# Side-chain replacements in an antibody Fv directed at NapD

The target was the chaperone NapD from Enterobacterales: MSNEMWHVCGLVVQAKPEAVPAVAEALAAMPETEVAATEQEKGKLVVVMQSEDSNALLDRIESARNVAGVLAVSLVYHQQDEQGEDTP

The starting Fv had a heavy chain (HC) and a light chain (LC), each numbered sequentially: VH: QVQLVQSGAEVKKPGSSVKVSCKASGGDEDPLVLHWVRQAPGQGLEWMGIIIFLVDEQYYNQRFKGRVTITADESTSTAYMELSSLRSEDTAVYYCARNEVISLFSINLDVWGQGTLVTVSS VL: DIVMTQTPLSLSVTPGQPASISCRSSQSVVFANRYTALHWYLQKPGQSPQLLIYEASKRFSGVPDRFSGSGSGTDFTLKISRVEAEDVGVYYCMQSLRNPLTFGQGTKLEIK

Predicted complex (target, then binder):
């Protein structure tokens, strides 16, 4: 009933360069999480997370911070909207 | 520290387009994200959109949909904002700004360019 | 869009006296009951805006401790404990919880 707001977050994840492939795999396995891009030589990943539950989304972001090899997670984009955004 | 340096002032006629550049220089020249904000004379600040450099993805304020195009050249650390079909109401100072996000949920605009005055008059 | 409303729109203050600026949002700007996406900027005459306060109450690097922010939910306040001549300009609140990012109308601070 109270889950009608849809959240989309863009995250930049910093990791050691050698850890990027493993970090990308671990993040992609999380619910409603997509690794949109990686720059392995710079140790950067761009990650998109979505959820109807803002607390679940926040906990997922915190879980991303705890993935082995992750040095930092930064929110760079947030959209909170109704679920009709994908409709042309 | 890092500075955002914008292109110079422009005078345009109604119906034309303008393209403003914003280059990161000094300090850490590797911006991840860049925003565009404008300010009409004597008015407040209005957010226009954002570009995420690494993936070349843009999100726009819907009030500008169809008229604003934000692009980037990652090799030169330069972003561009193009506004088309100019009207006199588009006379404003256009700013680029970036967030240097160290904390988890800080989407703040802590570095700003010097601004570019665009004057639209016949 | 989240509408940000500032009061007052203009403020004239004797040097050394306190100043207070209110910002109200049309809906909560708090994410997950933990993150307050509310920020304050100062635009000095002829300059670009500069960040003063982020996340409602956190002072940005280099900002004097006479500036403080408070509030939660939809009601926020910026306070200057003792106004100085360099504090002249227009103050804006901004929310970053939901696109489009939106600013208050601005509060012009002047010295009497």
């Amino acid at each position: 009933m109270s889950n009608e707001m849809w959240h989309v977050c863009g995250l930049v994840v910093q990791a050691k360069p050698e850890a990027v492939p493993a970090v990308a795999e671990a993040l992609a396995a999380m619910p409603e999480t997509e690794v949109a891009a990686t720059e392995q030589e710079k140790g950067k990943l761009v990650v998109v997370m979505q959820s109807e539950d803002s607390n679940a989304l926040l906990d997922r972001i915190e879980s991303a911070r705890n993935v082995a090899g992750v040095l930092a997670v930064s929110l760079v984009y947030h959209q909170q909207d109704e679920q009709g955004e994908d409709t042309p | 520290q890092v500075q955002l340096v914008q292109s110079g002032a422009e005078v345009k006629k109604p119906g034309s387009s303008v393209k403003v550049s914003c280059k990161a220089s000094g300090g850490d020249e590797d911006p991840l994200v860049l925003h565009w904000v404008r300010q009409a004379p004597g008015q407040g600040l209005e957010w226009m959109g954002i570009i995420i450099f690494l993936v070349d993805e843009q999100y726009y304020n819907q009030r500008f949909k169809g008229r604003v195009t934000i692009t980037a050249d990652e090799s030169t650390s330069t972003a561009y904002m193009e506004l088309s079909s100019l009207r006199s109401e588009d006379t404003a100072v256009y700013y680029c700004a970036r967030n240097e996000v160290i904390s988890l949920f800080s989407i703040n605009l802590d570095v700003w360019g010097q601004g570019t005055l665009v004057t639209v008059s016949s | 869009d989240i509408v940000m409303t500032q009061t007052p729109l203009s403020l004239s203050v004797t040097p050394g006296q306190p100043a207070s600026i209110s910002c109200r949002s049309s809906q909560s700007v708090v994410f997950a009951n933990r993150y307050t996406a509310l920020h304050w900027y100062l635009q000095k005459p002829g300059q670009s805006p500069q960040l003063l306060i982020y996340e409602a109450s956190k002072r940005f690097s280099g900002v004097p401790d006479r500036f403080s922010g408070s509030g939660s939910g939809t009601d926020f306040t910026l306070k200057i404990s003792r106004v100085e001549a360099e504090d002249v300009g227009v103050y804006y609140c901004m929310q970053s919880l939901r696109n489009p990012l939106t600013f208050g109308q601005g509060t012009k601070l002047e010295i009497k």

All structures and effects described here came from computation, and none was measured experimentally.

## 1. HC unchanged, LC A32Y + R34L

With LC A32Y + R34L in place, predicted binding was weaker than for the starting design, which remained the parent. In CDR-L1, LC A32 had rested against target S54, N55 and L58, while LC R34 had touched L58 and formed a salt bridge with D59. The candidate could not be placed reliably on NapD, so crowding by tyrosine and loss of the charge pair were only possible explanations.

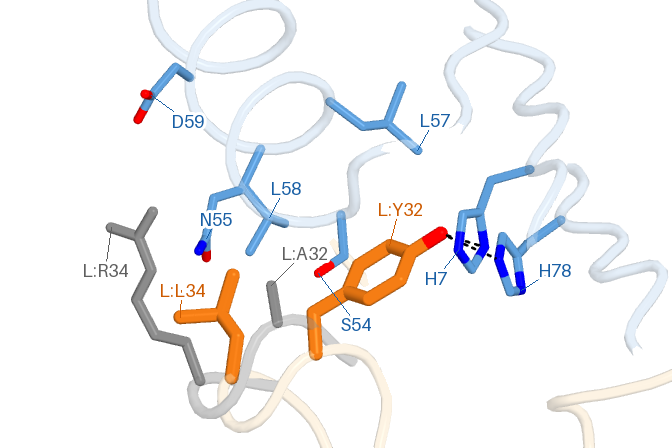
LC A32Y + R34L beside target S54, N55, L58 and D59, with old side chains in gray, new ones in orange and target residues in blue. Dashes in these pictures mark polar contacts in a single prediction; the text goes by what most predictions agree on, which may be fewer bonds.

## 2. HC V101L + I107P

HC V101L + I107P within CDR-H3 strongly favored binding in the model, and this candidate became the parent. Where valine had packed against target S74, leucine reached V12 and made backbone hydrogen bonds with Q14 and S74. Proline kept isoleucine's contact with target V76 but gave up L75 and Y77.

Nearby, HC S103 and S106 gained hydrogen bonds to target S74 and L75, respectively, although some packing was lost elsewhere. The loop may have fitted the target strand better, but neither replacement could be credited alone.

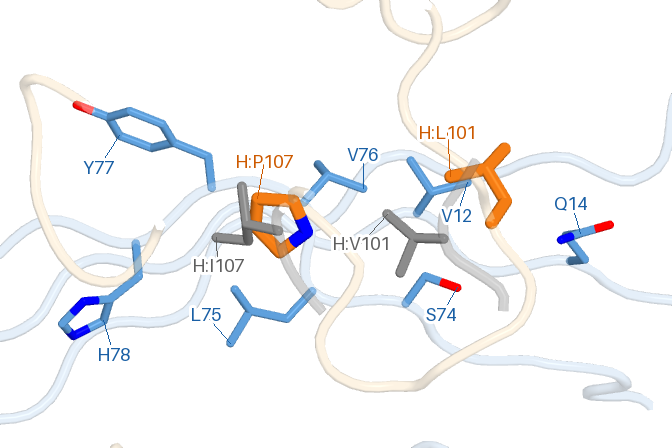
HC V101L + I107P with target V12, Q14 and S74 to H78.

## 3. HC D30L + I50T

Applied to the new parent, HC D30L + I50T was predicted to be highly detrimental to binding. HC D30 in CDR-H1 had formed a salt bridge with target K42, and HC I50 in CDR-H2 had packed against target Y77. No dependable complex emerged, but leucine could not have supplied the charge, and threonine offered less nonpolar surface.

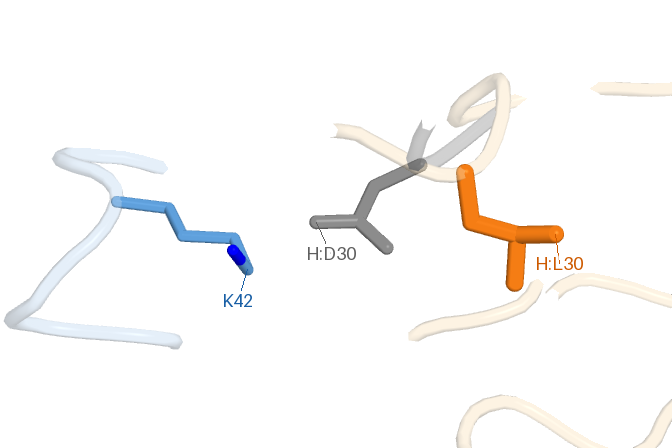
HC D30L, overlaid on the parent's pose, near target K42.

## 4. HC D30G + I50T + P107N

With HC D30G + I50T + P107N, computed binding was much weaker than for the parent. Glycine made a backbone hydrogen bond to target K44 in place of the K42 salt bridge, threonine lost Y77, and asparagine only grazed L75 and V76, the latter having been proline's packing partner. HC I52 and V55 also lost packing, so the cost was plausibly spread over several sites.

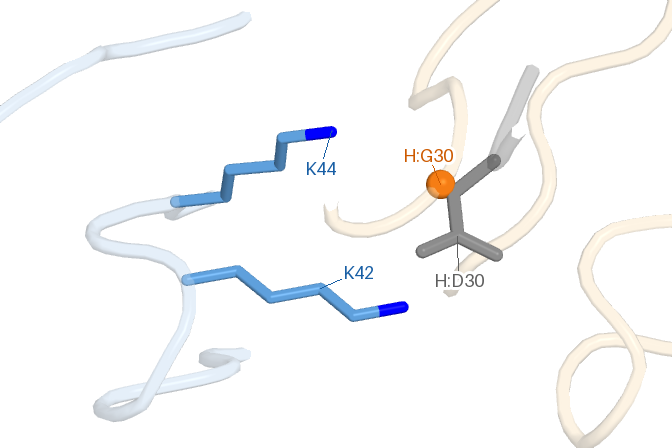
HC D30G with target K42 and K44.

## 5. HC L32V + F105M

HC L32V + F105M, in CDR-H1 and CDR-H3, disfavored predicted binding. Valine packed against target V12 and K44, which leucine had only brushed, but methionine scarcely reached target L75, where phenylalanine had packed. Losing the aromatic ring may have outweighed the closer fit in CDR-H1.

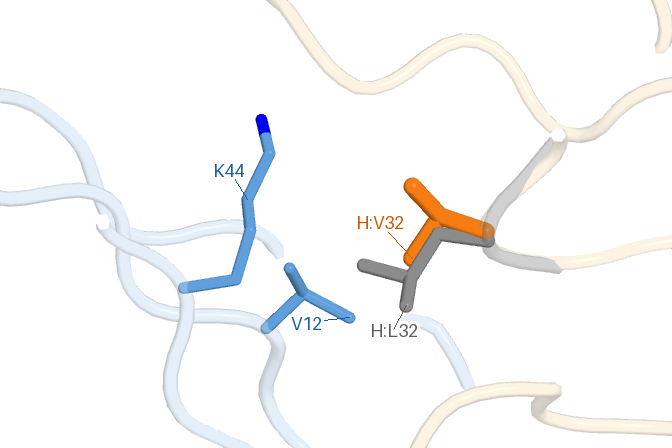
HC L32V beside target V12 and K44.

## 6. HC L54I + S106M

HC L54I + S106M was predicted to harm binding severely. HC L54 in CDR-H2 had lain against target E39 and V46, and HC S106 in CDR-H3 had shared a main-chain hydrogen bond with target L75. Altered branching or added bulk might have disturbed these contacts, but the modelled placement was too uncertain to tell.

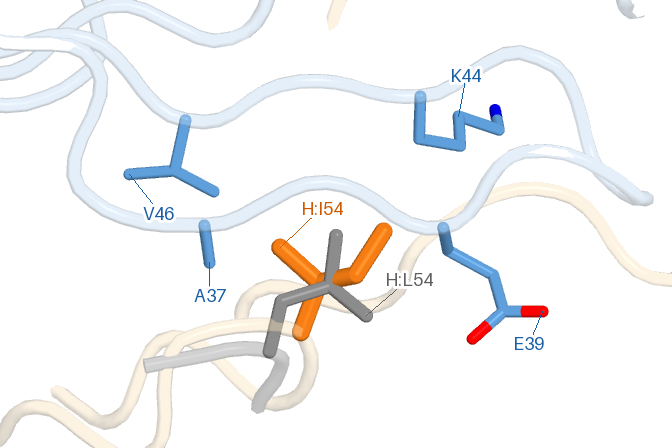
HC L54I, superimposed on the parent's pose, with target A37, E39, K44 and V46.

## 7. HC D28T + LC R98L + LC N99L

With HC D28T + LC R98L + LC N99L in place, predicted binding was stronger, and all three replacements were carried forward. In CDR-L3, LC L98 packed along target H78, Q79 and Q80, a stretch that arginine had hardly touched. LC L99 exchanged asparagine's hydrogen bond to target Y77 for packing against Y77 and Q79 and a main-chain bond with H78.

HC Y59 gained a hydrogen bond to target Y77, while HC S106 lost its bond to L75. HC position 28 made no lasting contact in either form, which pointed to the leucines without isolating their effect.

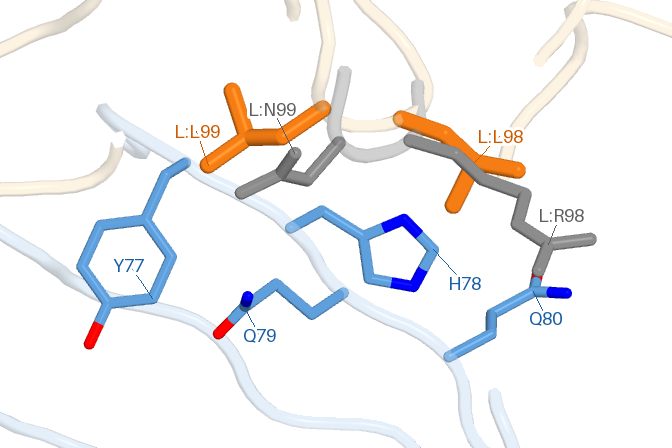
LC R98L + N99L along target Y77 to Q80.

## 8. HC I52S + LC Y35R + LC L99K

HC I52S + LC Y35R + LC L99K strongly disfavored binding in the model. In the parent, HC I52 had contacted target V46 and Y77, LC Y35 had engaged L58 and E62, and LC L99 had covered Y77 and Q79. The candidate had no reliable pose, though polar or charged groups probably suited these packing sites poorly.

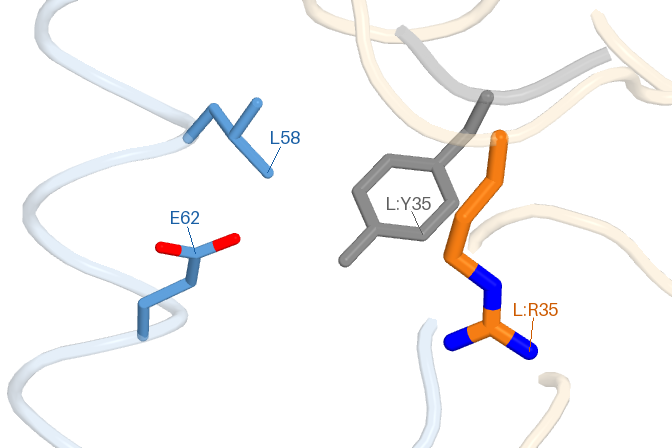
LC Y35R, laid onto the parent's pose, near target L58 and E62.

## 9. HC L104G + LC L97F

Applied to the same parent, HC L104G + LC L97F was predicted to be roughly neutral and was not retained. Glycine gave up leucine's packing against target I61, R65 and V73 and its main-chain bond with L75, while LC F97 preserved the contacts with target H78. New interactions, including a main-chain bond between HC F105 and target L75, may have compensated.

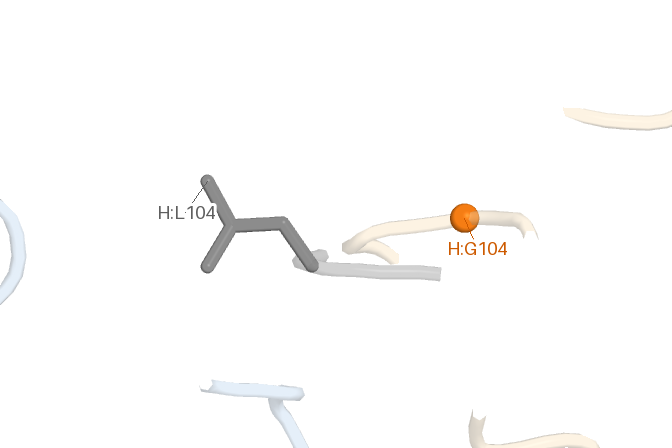
HC L104G, with the parent laid onto the candidate's pose and no target residue near enough to draw.

## 10. HC P31K + LC A32G

With HC P31K + LC A32G, expected binding fell far below that of the parent. Lysine in CDR-H1 lost proline's packing against target K44, and glycine only skimmed target S54, N55 and L58, where alanine had packed against S54 and L58. Both replacements may also have loosened their loops, since each allowed more backbone freedom.

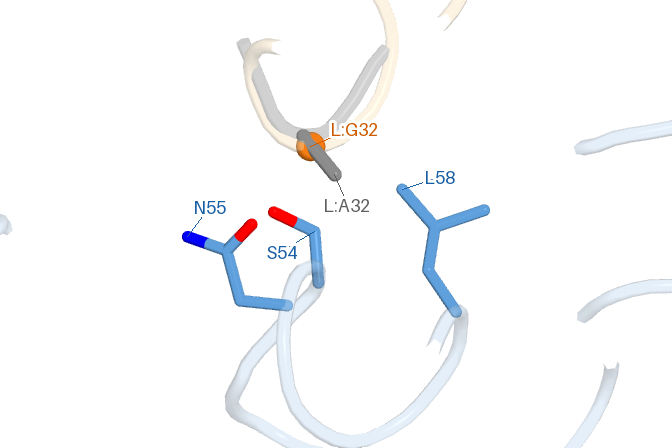
LC A32G beside target S54, N55 and L58.

## 11. HC L54R + L104D

HC L54R + L104D heavily disfavored predicted binding, even though arginine formed a salt bridge with target E39 and aspartate formed one with R65. HC L54 had packed broadly over target A37 to E39 and K44 to V46, and HC L104 against I61, R65 and V73. Of that packing, only the E39 contact survived, and the charge pairs apparently did not repay the loss.

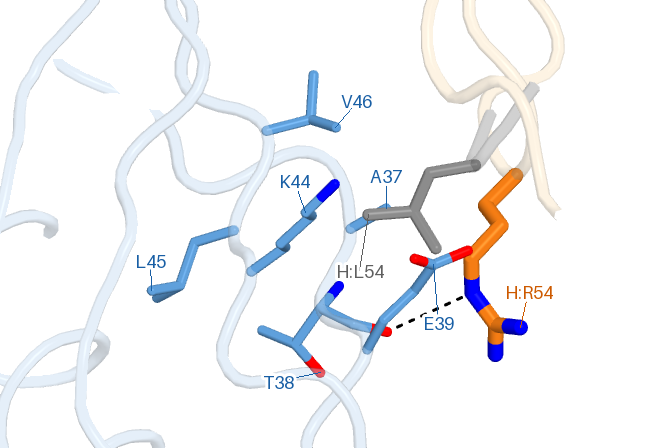
HC L54R with target A37 to E39 and K44 to V46.

## 12. HC N99F + LC R34Y

HC N99F + LC R34Y was computed to be very detrimental to binding. Phenylalanine in CDR-H3 lost asparagine's contact with target V76. Tyrosine still touched target L58 but lacked the salt bridge that arginine had made with E62 in this parent. Hydrogen bonds to target S74 and H78 also disappeared, suggesting a disturbance beyond the replaced residues.

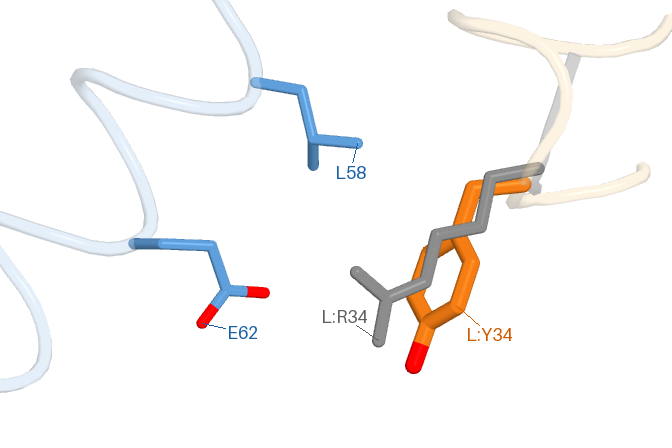
LC R34Y near target L58 and E62.

## 13. HC E29Y + LC F31S

With HC E29Y + LC F31S in place, modelled binding was much weaker. HC E29 had made no persistent contact, whereas LC F31 had sat among target C9, S54, L57, L58 and H78. Removal of that ring seemed the likelier cause, although the replacements were not separated and no trustworthy pose was obtained.

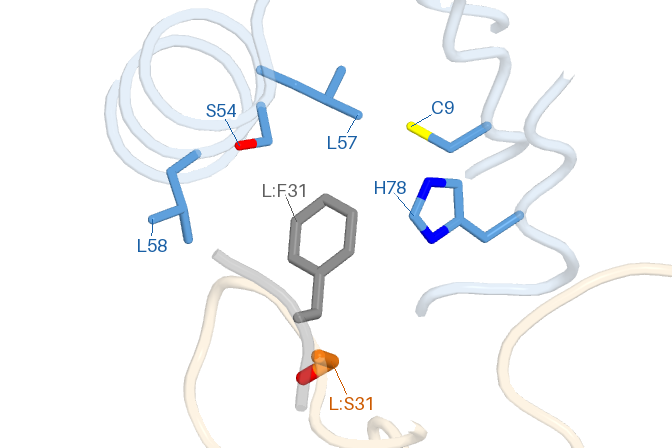
LC F31S with target C9, S54, L57, L58 and H78.

## 14. HC F105I + LC Y35N

HC F105I + LC Y35N, in CDR-H3 and CDR-L1, strongly disfavored computed binding. Phenylalanine had packed against target I61 and L75, but isoleucine only brushed L75. Asparagine lost tyrosine's hydrogen bond to target E62 and hardly reached its packing partner L58. The shorter side chains appeared unable to fill the space left by the rings.

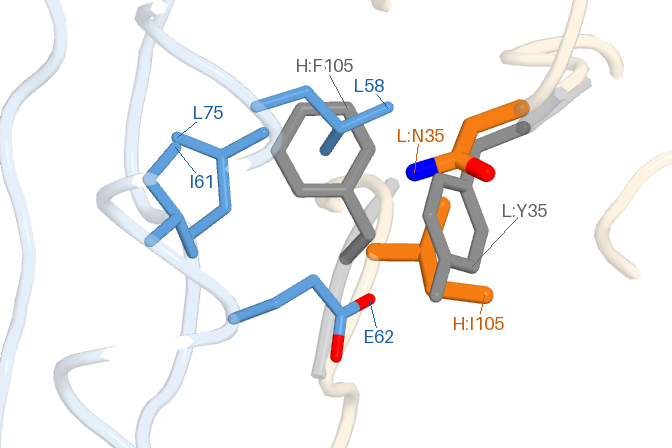
HC F105I + LC Y35N with target L58, I61, E62 and L75.

## 15. HC I102G + LC A37F

Applied to the parent, HC I102G + LC A37F was predicted to be beneficial, and the candidate took its place. Glycine made a backbone hydrogen bond to target S74, which isoleucine had merely grazed. LC F37 reached target L75 from a CDR-L1 position where alanine had had no stable contact.

HC F105 also gained packing against target R65 and a main-chain bond with L75, while HC L101 lost its bond to S74. A smaller residue in one loop and a larger one in the other may together have improved the fit around this strand.

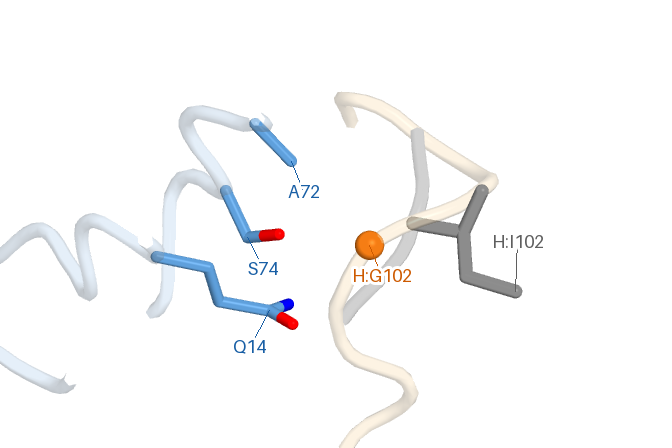
HC I102G near target Q14, A72 and S74.

## 16. HC L54H + F105V

With HC L54H + F105V, predicted binding was far weaker than for the new parent. Histidine kept target E39 but lost leucine's contacts with A37, T38 and V46. Valine retained none of phenylalanine's interactions with target L58, I61, R65 and L75. Stripping packing from two separate patches probably explained the large effect.

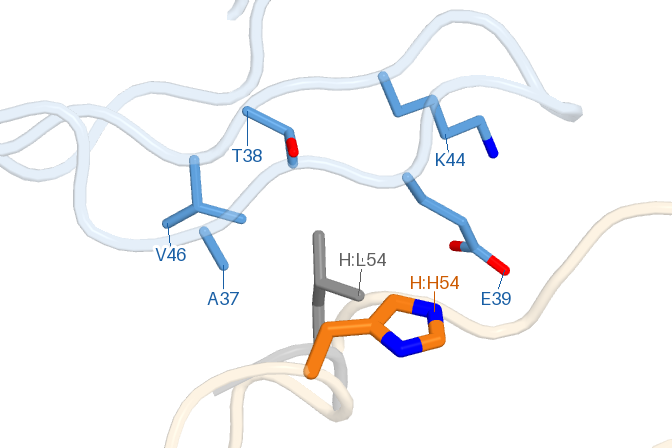
HC L54H with target A37, T38, E39, K44 and V46.

## 17. HC F105L + LC L99I

HC F105L + LC L99I disfavored binding in the model. HC L105 still packed against target L75 but lost the main-chain bond there and the contacts with L58, I61 and R65. LC I99 kept target Q79 and gained a main-chain bond with H78, but left Y77. Hydrophobic character alone seemed insufficient without matching size and shape.

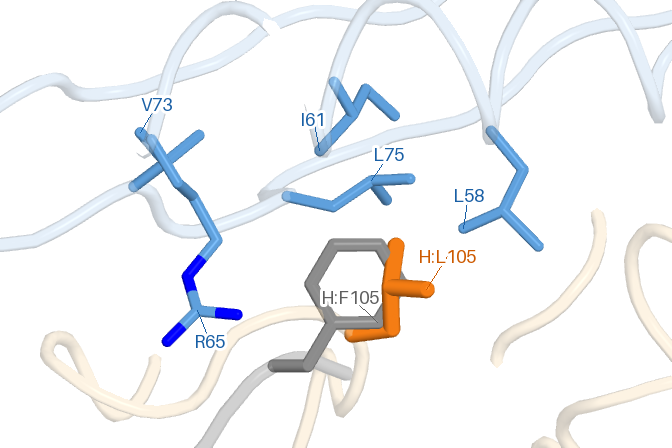
HC F105L with target L58, I61, R65, V73 and L75.

## 18. HC P107R + LC Y35W

HC P107R + LC Y35W was predicted to be highly detrimental to binding. Proline had lain against target L75 and V76, and tyrosine against target L58. A charge on that nonpolar patch or a bulkier ring at the helix could have been responsible, but the complex was too uncertain to show either.

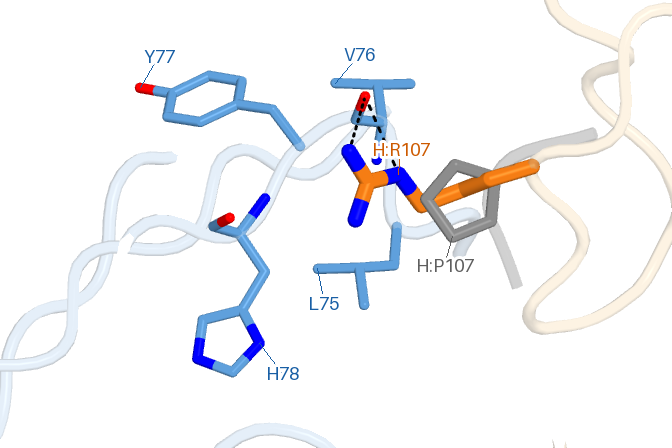
HC P107R with target L75 to H78.

## The resulting design

Candidate 15 was the best overall, with far stronger predicted binding than the starting Fv and a confidently modelled interface. It carried HC D28T + V101L + I102G + I107P and LC A37F + R98L + N99L.

Its sequence was: VH: QVQLVQSGAEVKKPGSSVKVSCKASGGTEDPLVLHWVRQAPGQGLEWMGIIIFLVDEQYYNQRFKGRVTITADESTSTAYMELSSLRSEDTAVYYCARNELGSLFSPNLDVWGQGTLVTVSS VL: DIVMTQTPLSLSVTPGQPASISCRSSQSVVFANRYTFLHWYLQKPGQSPQLLIYEASKRFSGVPDRFSGSGSGTDFTLKISRVEAEDVGVYYCMQSLLLPLTFGQGTKLEIK

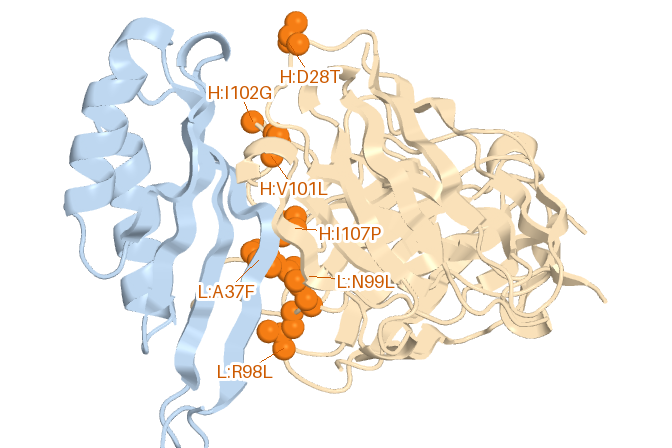
The final complex, with NapD in pale blue, the Fv in pale orange and side chains that differ from the start as orange spheres.

## What the predictions favored against NapD

The predictions favored nonpolar packing and backbone hydrogen bonds along the target strand from S74 to Q80. HC G102 bonded to S74, HC P107 and LC F37 covered L75, HC I52 and Y59 met Y77, and leucines at LC 97 to 99 followed the strand to Q80. On other strands, HC L101 reached target V12, while the aliphatic HC L54 and V55 covered A37 and V46.

At the target helix around L58 and I61, the favored designs kept aromatic residues at HC 105, LC 31 and LC 35. Every candidate that replaced HC F105, whether with methionine, isoleucine, valine or leucine, fared worse. The favored designs also retained alanine at LC 32, arginine at LC 34 and aspartate at HC 30, opposite target K42.

The predictions argued against shrinking those rings or putting polar or charged residues at HC 52, 54 and 107 or LC 99, even where a salt bridge could form. Because every candidate combined replacements, these preferences for individual positions remained inferences.